# Mutating a minibinder against a Uma2 family endonuclease

The target was a Uma2 family endonuclease from Paenibacillaceae.

Target sequence: MSESRLLRAKTFANLLTDLHVYAKENKMGKVLQRTAVFLDNRSTVLVPDILFVTKERSEIIKDNGIYGSPDFIAEIFTGSLRNYERLMIKKKEIYAEVGVKELWIADPLNHKFIHKHVLSDGTYLEGNESNLFPNIKLHL

Starting binder sequence: EEEEEEEEEEEEELFRLLQRYARMARKIAERGNPDDPPYTLRLEGKTLSEKIEEIEKILEEMEKLL

Predicted complex (target, then binder):
Amino acid sequence: MSESRLLRAKTFANLLTDLHVYAKENKMGKVLQRTAVFLDNRSTVLVPDILFVTKERSEIIKDNGIYGSPDFIAEIFTGSLRNYERLMIKKKEIYAEVGVKELWIADPLNHKFIHKHVLSDGTYLEGNESNLFPNIKLHL
Amino acid sequence: EEEEEEEEEEEEELFRLLQRYARMARKIAERGNPDDPPYTLRLEGKTLSEKIEEIEKILEEMEKLL
């Protein structure tokens, strides 16, 4: 396993754990990993690294996938800056269009840093705070 | 009625292909290659047949990554 793949796997495991524990302790809903999301009458399919669905919207969670927009997505990125711009711009556009309220992009090359985005009027605003997970302690 | 049955069969086929896409995308994501394509799919076809052809081509390309 390359150093980049190992770093991605470690970051994935740590972030998933922190989010899962936070959501469970606060009884907020479900944190899931790499689960298919079907949208737009099955014209759009997402397979995010990590997703969260509030308990109030748990009806979209079925045995074979998620049938509605998650409230939150986290993606782990370990590639080059060029790949970051290409991959993340397209993902941000799609996630914003389908209404994912909060998006995190984890940057394991600087594993203390997560790019946090909150949806506002159809676009993401990057900032330092999370609406869904305030004061979460991350062990990246 | 015959047209309705054909449409139902195409919807089922499309759904099976989308589920295969999700399984393949998950496998590719698990290997963690930073240069792999994004794991989002948006079908552009206007008919079920067009969408089926579109996803079949995408799956064929994804198999090269596995």

All structures and binding effects described here came from computation, not experiment.

## The binder's loop and first helix

Trial 1 made Leu41His in the starting binder, the initial template. Leu41, in the loop between the binder's helices, formed a backbone hydrogen bond with target Val45 and packed against it. Predicted affinity fell. Histidine kept the hydrogen bond but lost the packing, probably because a polar ring is a poor partner for valine.

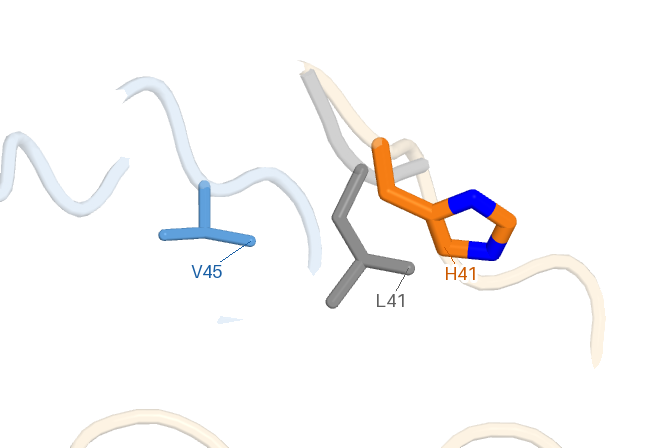
Leu41His beside target Val45, with the old side chain in gray, the new one in orange and the target in blue. Here and below, any dashes link polar atoms that lie close in one sampled model; the text counts only contacts that most of the models share.

Trial 2 combined Ala25Glu + Pro37Val + Leu41Tyr. Ala25, in the first helix, touched target Val47, Pro37 had no steady partner, and Leu41 lay against target Val45. The predicted loss was large. Glu25 still met Val47 and Val37 stayed free, while Tyr41 kept only the backbone bond. Either the lost packing or a charge beside a hydrophobic residue could have been responsible.

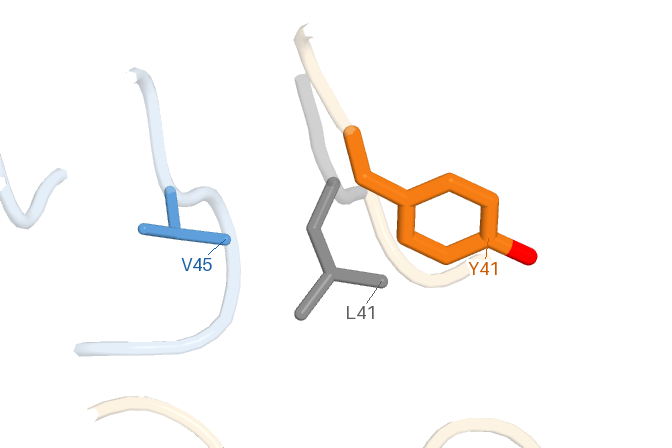
Leu41Tyr beside target Val45.

Trial 3 altered the first helix with Phe15Ile + Leu18Trp + Tyr21Leu. Phe15 had rested on target Phe38, Arg42 and Tyr67, Leu18 on target Arg42 and Val45, and Tyr21 on target Val45. Predicted affinity was far lower. Trp18 spread across target residues 42 to 45, but Ile15 lost both aromatic partners, Leu21 hardly reached Val45, and the binder shifted. The redistributed bulk may have unseated the helix.

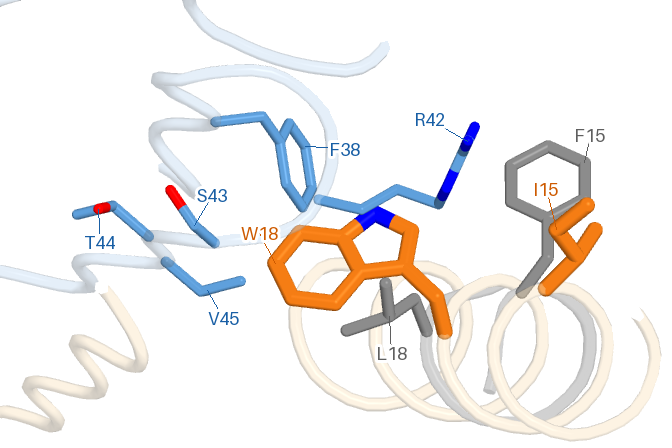
Leu18Trp and Phe15Ile near target Phe38, Arg42 and Val45, with the old binder overlaid on the new pose.

Trial 4 was Arg42Tyr, in the loop. The binder's Arg42 formed salt bridges with target Asp40 and Glu97, hydrogen-bonded to target Thr44 and leaned on target Ile94. The mutation was predicted to destabilize the complex severely, and the binder could no longer be placed reliably. Tyrosine presumably could not replace a long, positive side chain among acidic neighbors.

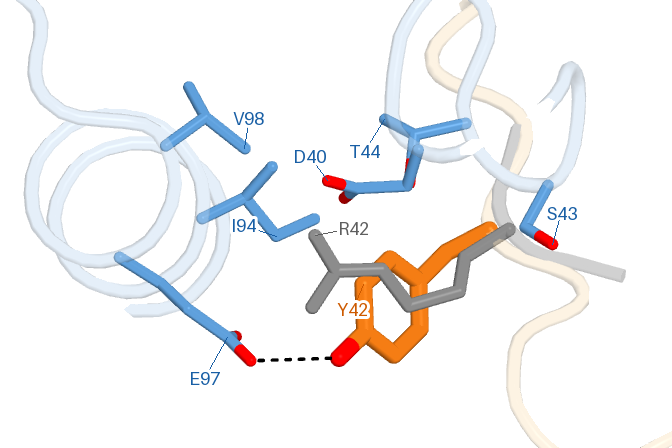
Arg42Tyr among target Asp40, Thr44, Ile94 and Glu97.

Trial 5 introduced Phe15Arg + Ala25Leu + Gly32Trp. Phe15 contacted target Phe38, Arg42 and Tyr67, Ala25 met target Val47, and the loop's Gly32 grazed target Arg5 and Arg8. Predicted affinity fell sharply. No dependable binding mode emerged, so contacts could not show whether removing the ring or enlarging two small residues mattered more.

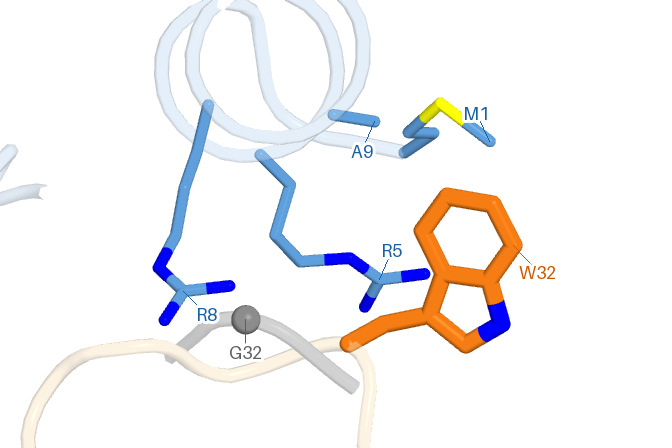
Gly32Trp near target Met1, Arg5, Arg8 and Ala9.

Trial 6, Leu41Phe, again replaced the leucine lying against target Val45. A large predicted loss followed. Phenylalanine retained both the backbone bond and the packing, but contacts rearranged elsewhere: binder Phe15 left target Phe38, and binder Arg26 and Glu30 left target Arg34. This suggested that position 41 needed leucine's shape as well as its hydrophobicity.

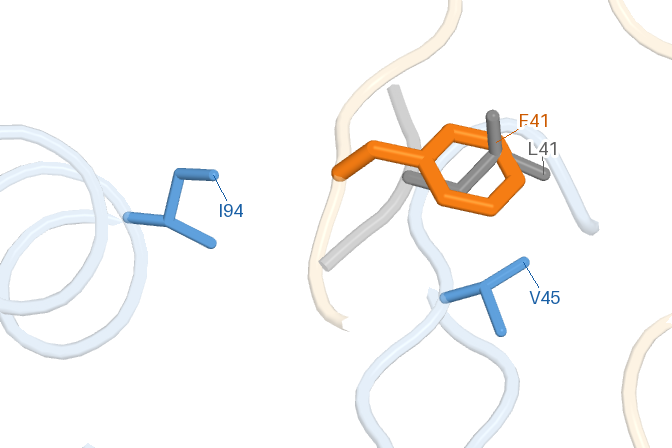
Leu41Phe with target Val45 and Ile94.

Trial 7 made Leu18Val + Gln19Met + Asp36Leu. Leu18 touched target Arg42 and Val45, Gln19 brushed target Phe38 and Asn64, and the loop's Asp36 just reached target Leu87. Predicted affinity was much lower. Val18 and Met19 both settled on Phe38, while Leu36 found no lasting partner. Binder Phe15 lost its aromatic contacts and binder Arg42 its bridge to target Asp40, so the new packing may have displaced more useful interactions.

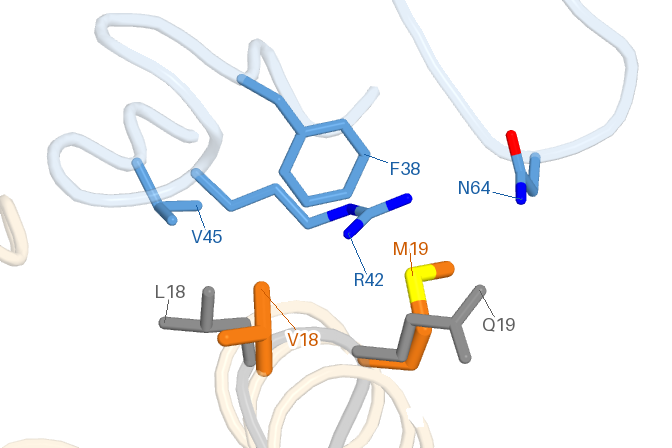
Leu18Val and Gln19Met near target Phe38, Arg42, Val45 and Asn64.

Trial 8, Arg42Asn, put a short, neutral residue where arginine had engaged target Asp40, Thr44, Ile94 and Glu97. Predicted affinity dropped steeply, and the binder's placement became uncertain. Asparagine, like tyrosine, can form hydrogen bonds, so both results pointed to a need for arginine's charge, reach or both.

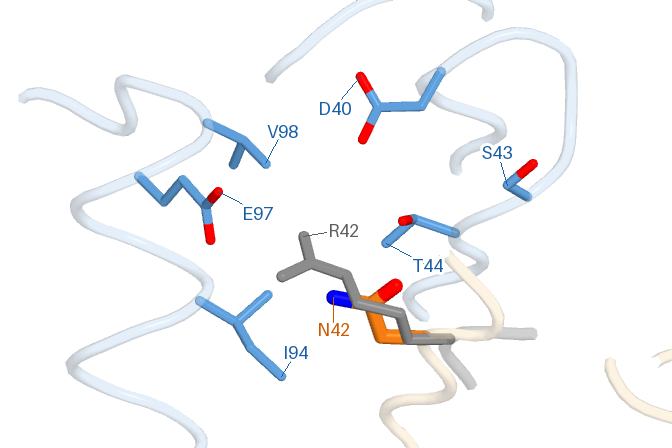
Arg42Asn among target Asp40, Thr44, Ile94 and Glu97.

Trial 9 changed the loop with Asn33Thr + Asp35Tyr + Thr40Tyr. Asn33 and Asp35 only skimmed target Arg5 and Asn83, respectively, while Thr40 sat against target Ile94. The result was a predicted loss. Tyr40 kept Ile94 and added target Lys90, whereas Thr33 and Tyr35 made no persistent contact. These changes did not clearly explain the outcome.

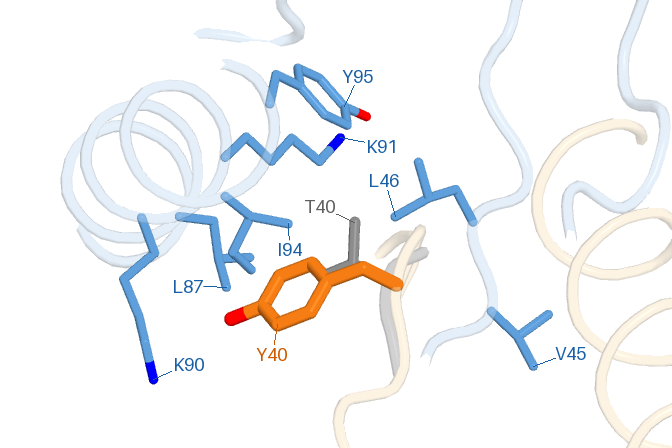
Thr40Tyr near target Leu46, Lys90, Lys91, Ile94 and Tyr95.

Trial 10 tested Leu18Lys, at the helix position that touched target Arg42 and Val45. Predicted affinity rose, and this design became the template. Lys18 packed against target Phe38, Ser43 and Val45, although binder Arg42 lost its bridge to target Asp40. Lysine formed no salt bridge here. Its flexible hydrocarbon stem may have fitted this surface while leaving the charged tip in water.

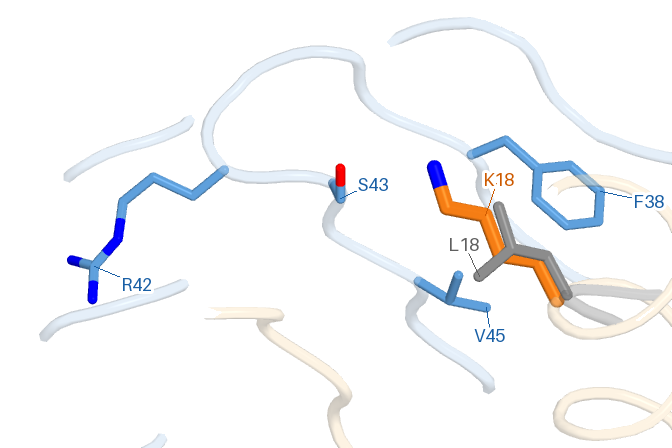
Leu18Lys with target Phe38, Arg42, Ser43 and Val45.

## Around target Leu87, Phe38 and Arg34

Trial 11 made Pro38Gln in the loop of the Lys18 template, where the proline touched target Leu87. Predicted affinity was essentially unchanged, and the mutation was not kept. Glutamine held that contact and added hydrogen bonds to target Thr78 and Lys91. The costs of shedding water and loosening the loop may have offset them.

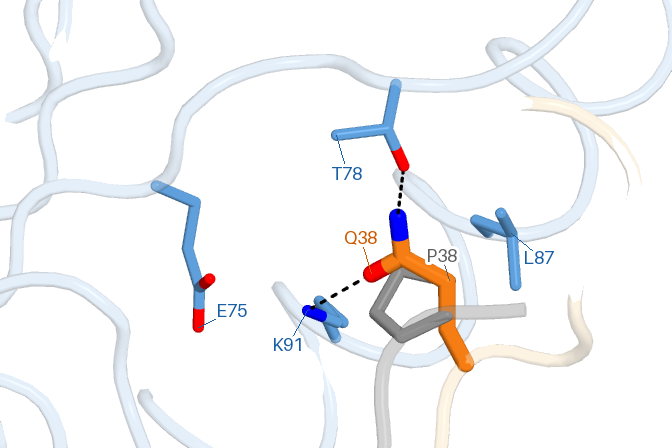
Pro38Gln near target Glu75, Thr78, Leu87 and Lys91.

Trial 12 combined Glu30Gln + Pro34Ala + Leu41Val, replacing residues that lay against target Arg34, Thr78 and Val45, respectively. The set was predicted to destabilize the complex strongly. All three packing contacts weakened or vanished, though Val41 preserved the backbone bond. This agreed with a preference for leucine at 41, without isolating that mutation's share.

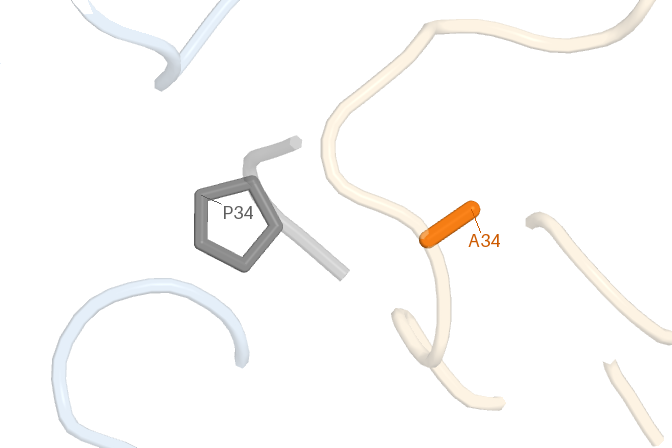
Pro34Ala, with the old binder overlaid on the new pose.

Trial 13, Phe15Tyr, added a hydroxyl to the ring resting on target Phe38 and Tyr67. The predicted loss was large. Tyr15 hydrogen-bonded to target Asn64 and gave up both aromatic contacts. Satisfying the hydroxyl apparently drew the ring out of place, and a new salt bridge from binder Lys18 to target Asp40 did not compensate.

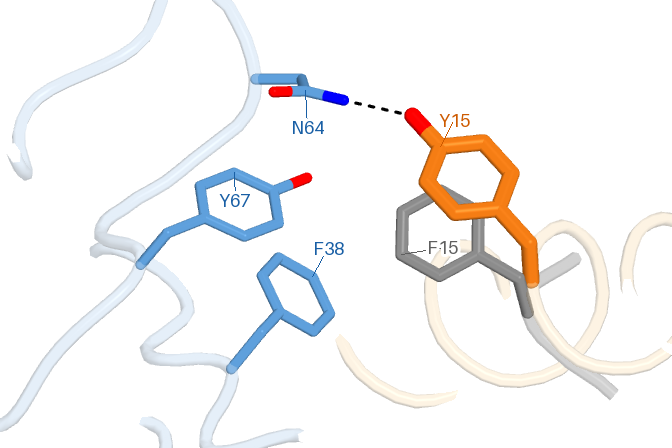
Phe15Tyr with target Phe38, Asn64 and Tyr67.

Trial 14 introduced Arg26Trp + Pro37Tyr + Glu44Asp. Arg26, in the first helix, lay along target Arg34, and the two loop residues had no regular partners. Predicted affinity held level, so the template stayed. Trp26 covered target Arg34, Thr35, Ala36 and Val47, Asp44 formed a salt bridge with target Arg42, and Tyr37 remained free. Binder Pro38 lost target Leu87, but the contacts left unclear why the additions brought no net benefit.

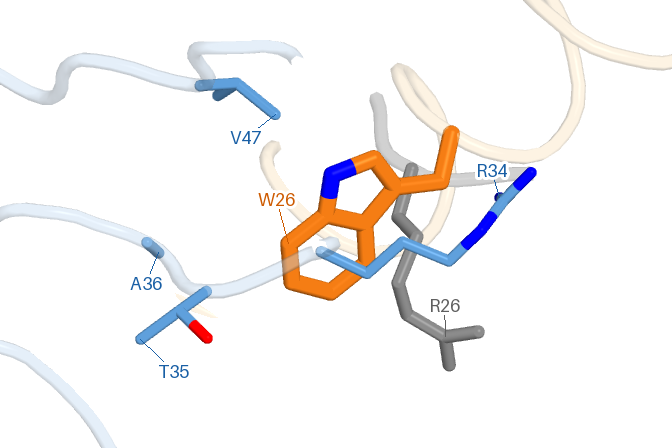
Arg26Trp with target Arg34, Thr35, Ala36 and Val47.

## The target's Lys91 helix and the surfaces beside it

Trial 15 made Tyr21Phe + Asn33Arg + Thr40Ile. In this template, Tyr21 touched target Val45, Asn33 had no stable contact, and Thr40 met target Leu46 and Lys91. Predicted affinity was higher, and all three mutations joined the template. Phe21 kept Val45 and Arg33 stayed free, while Ile40 added target Ile94 and Tyr95 to threonine's partners. Binder Asp36 also gained a salt bridge to Lys91. Fuller hydrophobic packing at 40 was a plausible cause, although none of the three was tested alone.

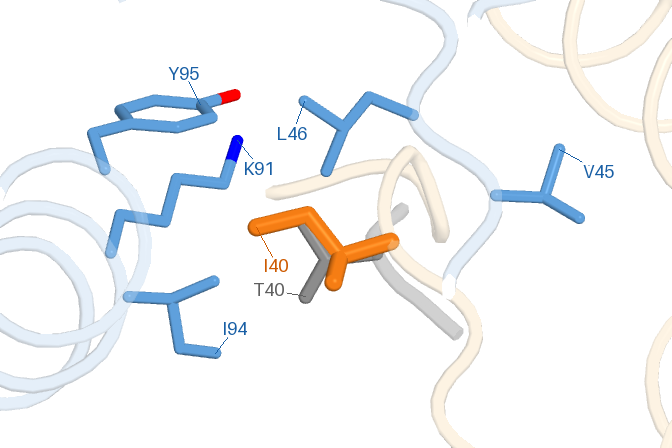
Thr40Ile among target Leu46, Lys91, Ile94 and Tyr95.

Trial 16, Gln19Phe, replaced a helix residue in faint contact with target Phe38 and Asn64. There was no clear predicted gain or loss, and Gln19 was retained. Phenylalanine packed against both residues, which suggested that extra coverage from this position was worth little.

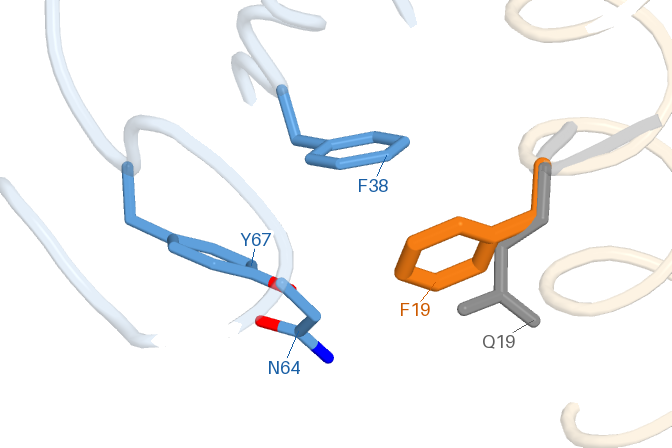
Gln19Phe near target Phe38, Asn64 and Tyr67.

Trial 17 tested Arg26Val, where the arginine lay against target Arg34 and hydrogen-bonded to its backbone. Predicted affinity barely moved, leaving the template as it was. Valine kept the packing without the bond. Together with the tryptophan in trial 14, this implied a tolerant position.

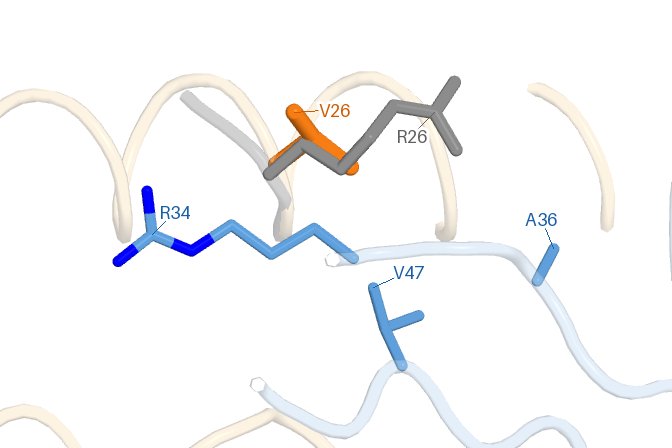
Arg26Val near target Arg34, Ala36 and Val47.

## The target's Val45 to Asp49 segment

Trial 18 combined Phe21Met + Arg31Lys + Tyr39Trp. Phe21 rested on target Val45, and the backbone of Arg31 hydrogen-bonded to target Arg5. The loop's Tyr39 paired its backbone with target Val47, hydrogen-bonded to target Arg8 and Asp49, and packed against Val47 and Asp49. Predicted affinity fell sharply, and no trustworthy arrangement of the complex was found. Tryptophan may have been too bulky, but the other mutations could not be excluded as causes.

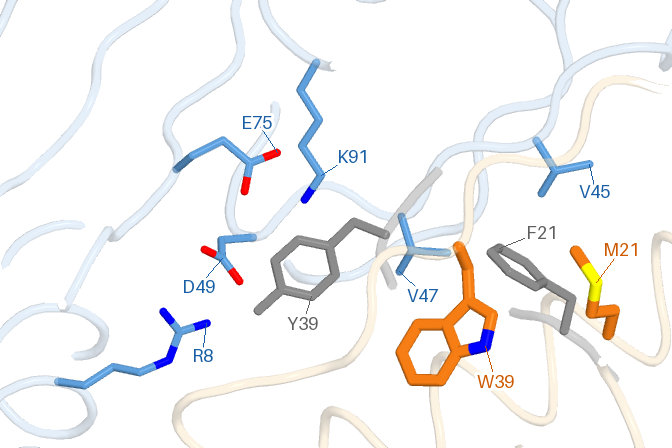
Tyr39Trp and Phe21Met near target Arg8, Val45, Val47 and Asp49.

Trial 19, Tyr39Ser, replaced only the tyrosine that engaged target Arg8, Val47 and Asp49. The mutation was predicted to stabilize the complex and was carried forward. Serine kept the backbone bond to Val47 and exchanged the ring's contacts for a hydrogen bond to target Lys91. A small polar residue probably sat more easily among these charged neighbors than a large ring.

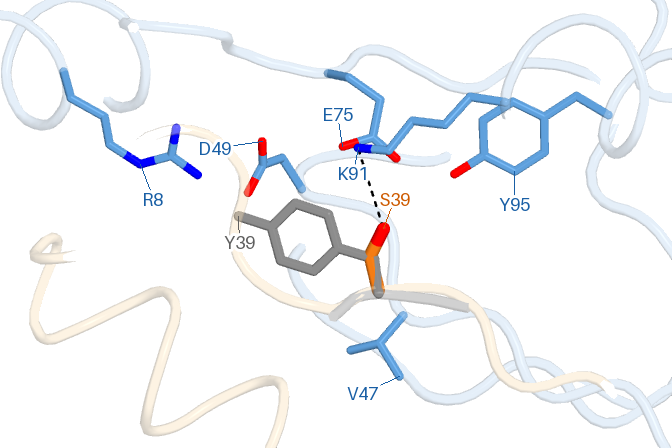
Tyr39Ser near target Arg8, Val47, Asp49 and Lys91.

## The whole interface

The best design carried Leu18Lys + Tyr21Phe + Asn33Arg + Tyr39Ser + Thr40Ile. Its predicted affinity was far higher than the starting binder's, and its interface was modelled with confidence.

Final binder sequence: EEEEEEEEEEEEELFRLKQRFARMARKIAERGRPDDPPSILRLEGKTLSEKIEEIEKILEEMEKLL

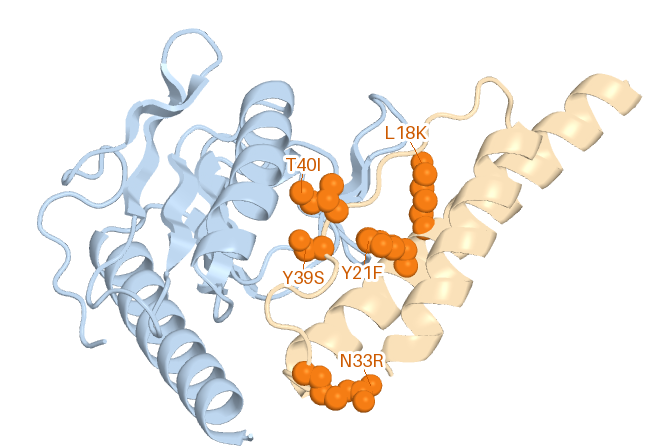
The final complex, with the target in pale blue, the binder in pale orange and the side chains that differ from the start as orange spheres.

The predictions favored a binder loop that paired its backbone with target Val47 and Val45 through positions 39 and 41. The preferred side chains were a small polar serine at 39, leucine at 41, and arginine at 42 to reach target Thr44, Ile94 and Glu97. A hydrophobic isoleucine at 40 appeared to suit target Leu46, Ile94 and Tyr95, though it was tested only in combination.

On the binder's first helix, the predictions favored phenylalanine at 15 against target Phe38 and Tyr67, and a long, flexible lysine at 18. Every template kept an aromatic ring at 21 over target Val45, while positions 19 and 26 were more permissive.

The changes to avoid, by these predictions, were rings at binder position 41, neutral replacements for binder Arg42, a hydroxyl on the ring at 15, and possibly extra bulk at 39. Added contacts often brought no predicted gain, and those that came at the expense of Phe15's aromatic packing accompanied large predicted losses.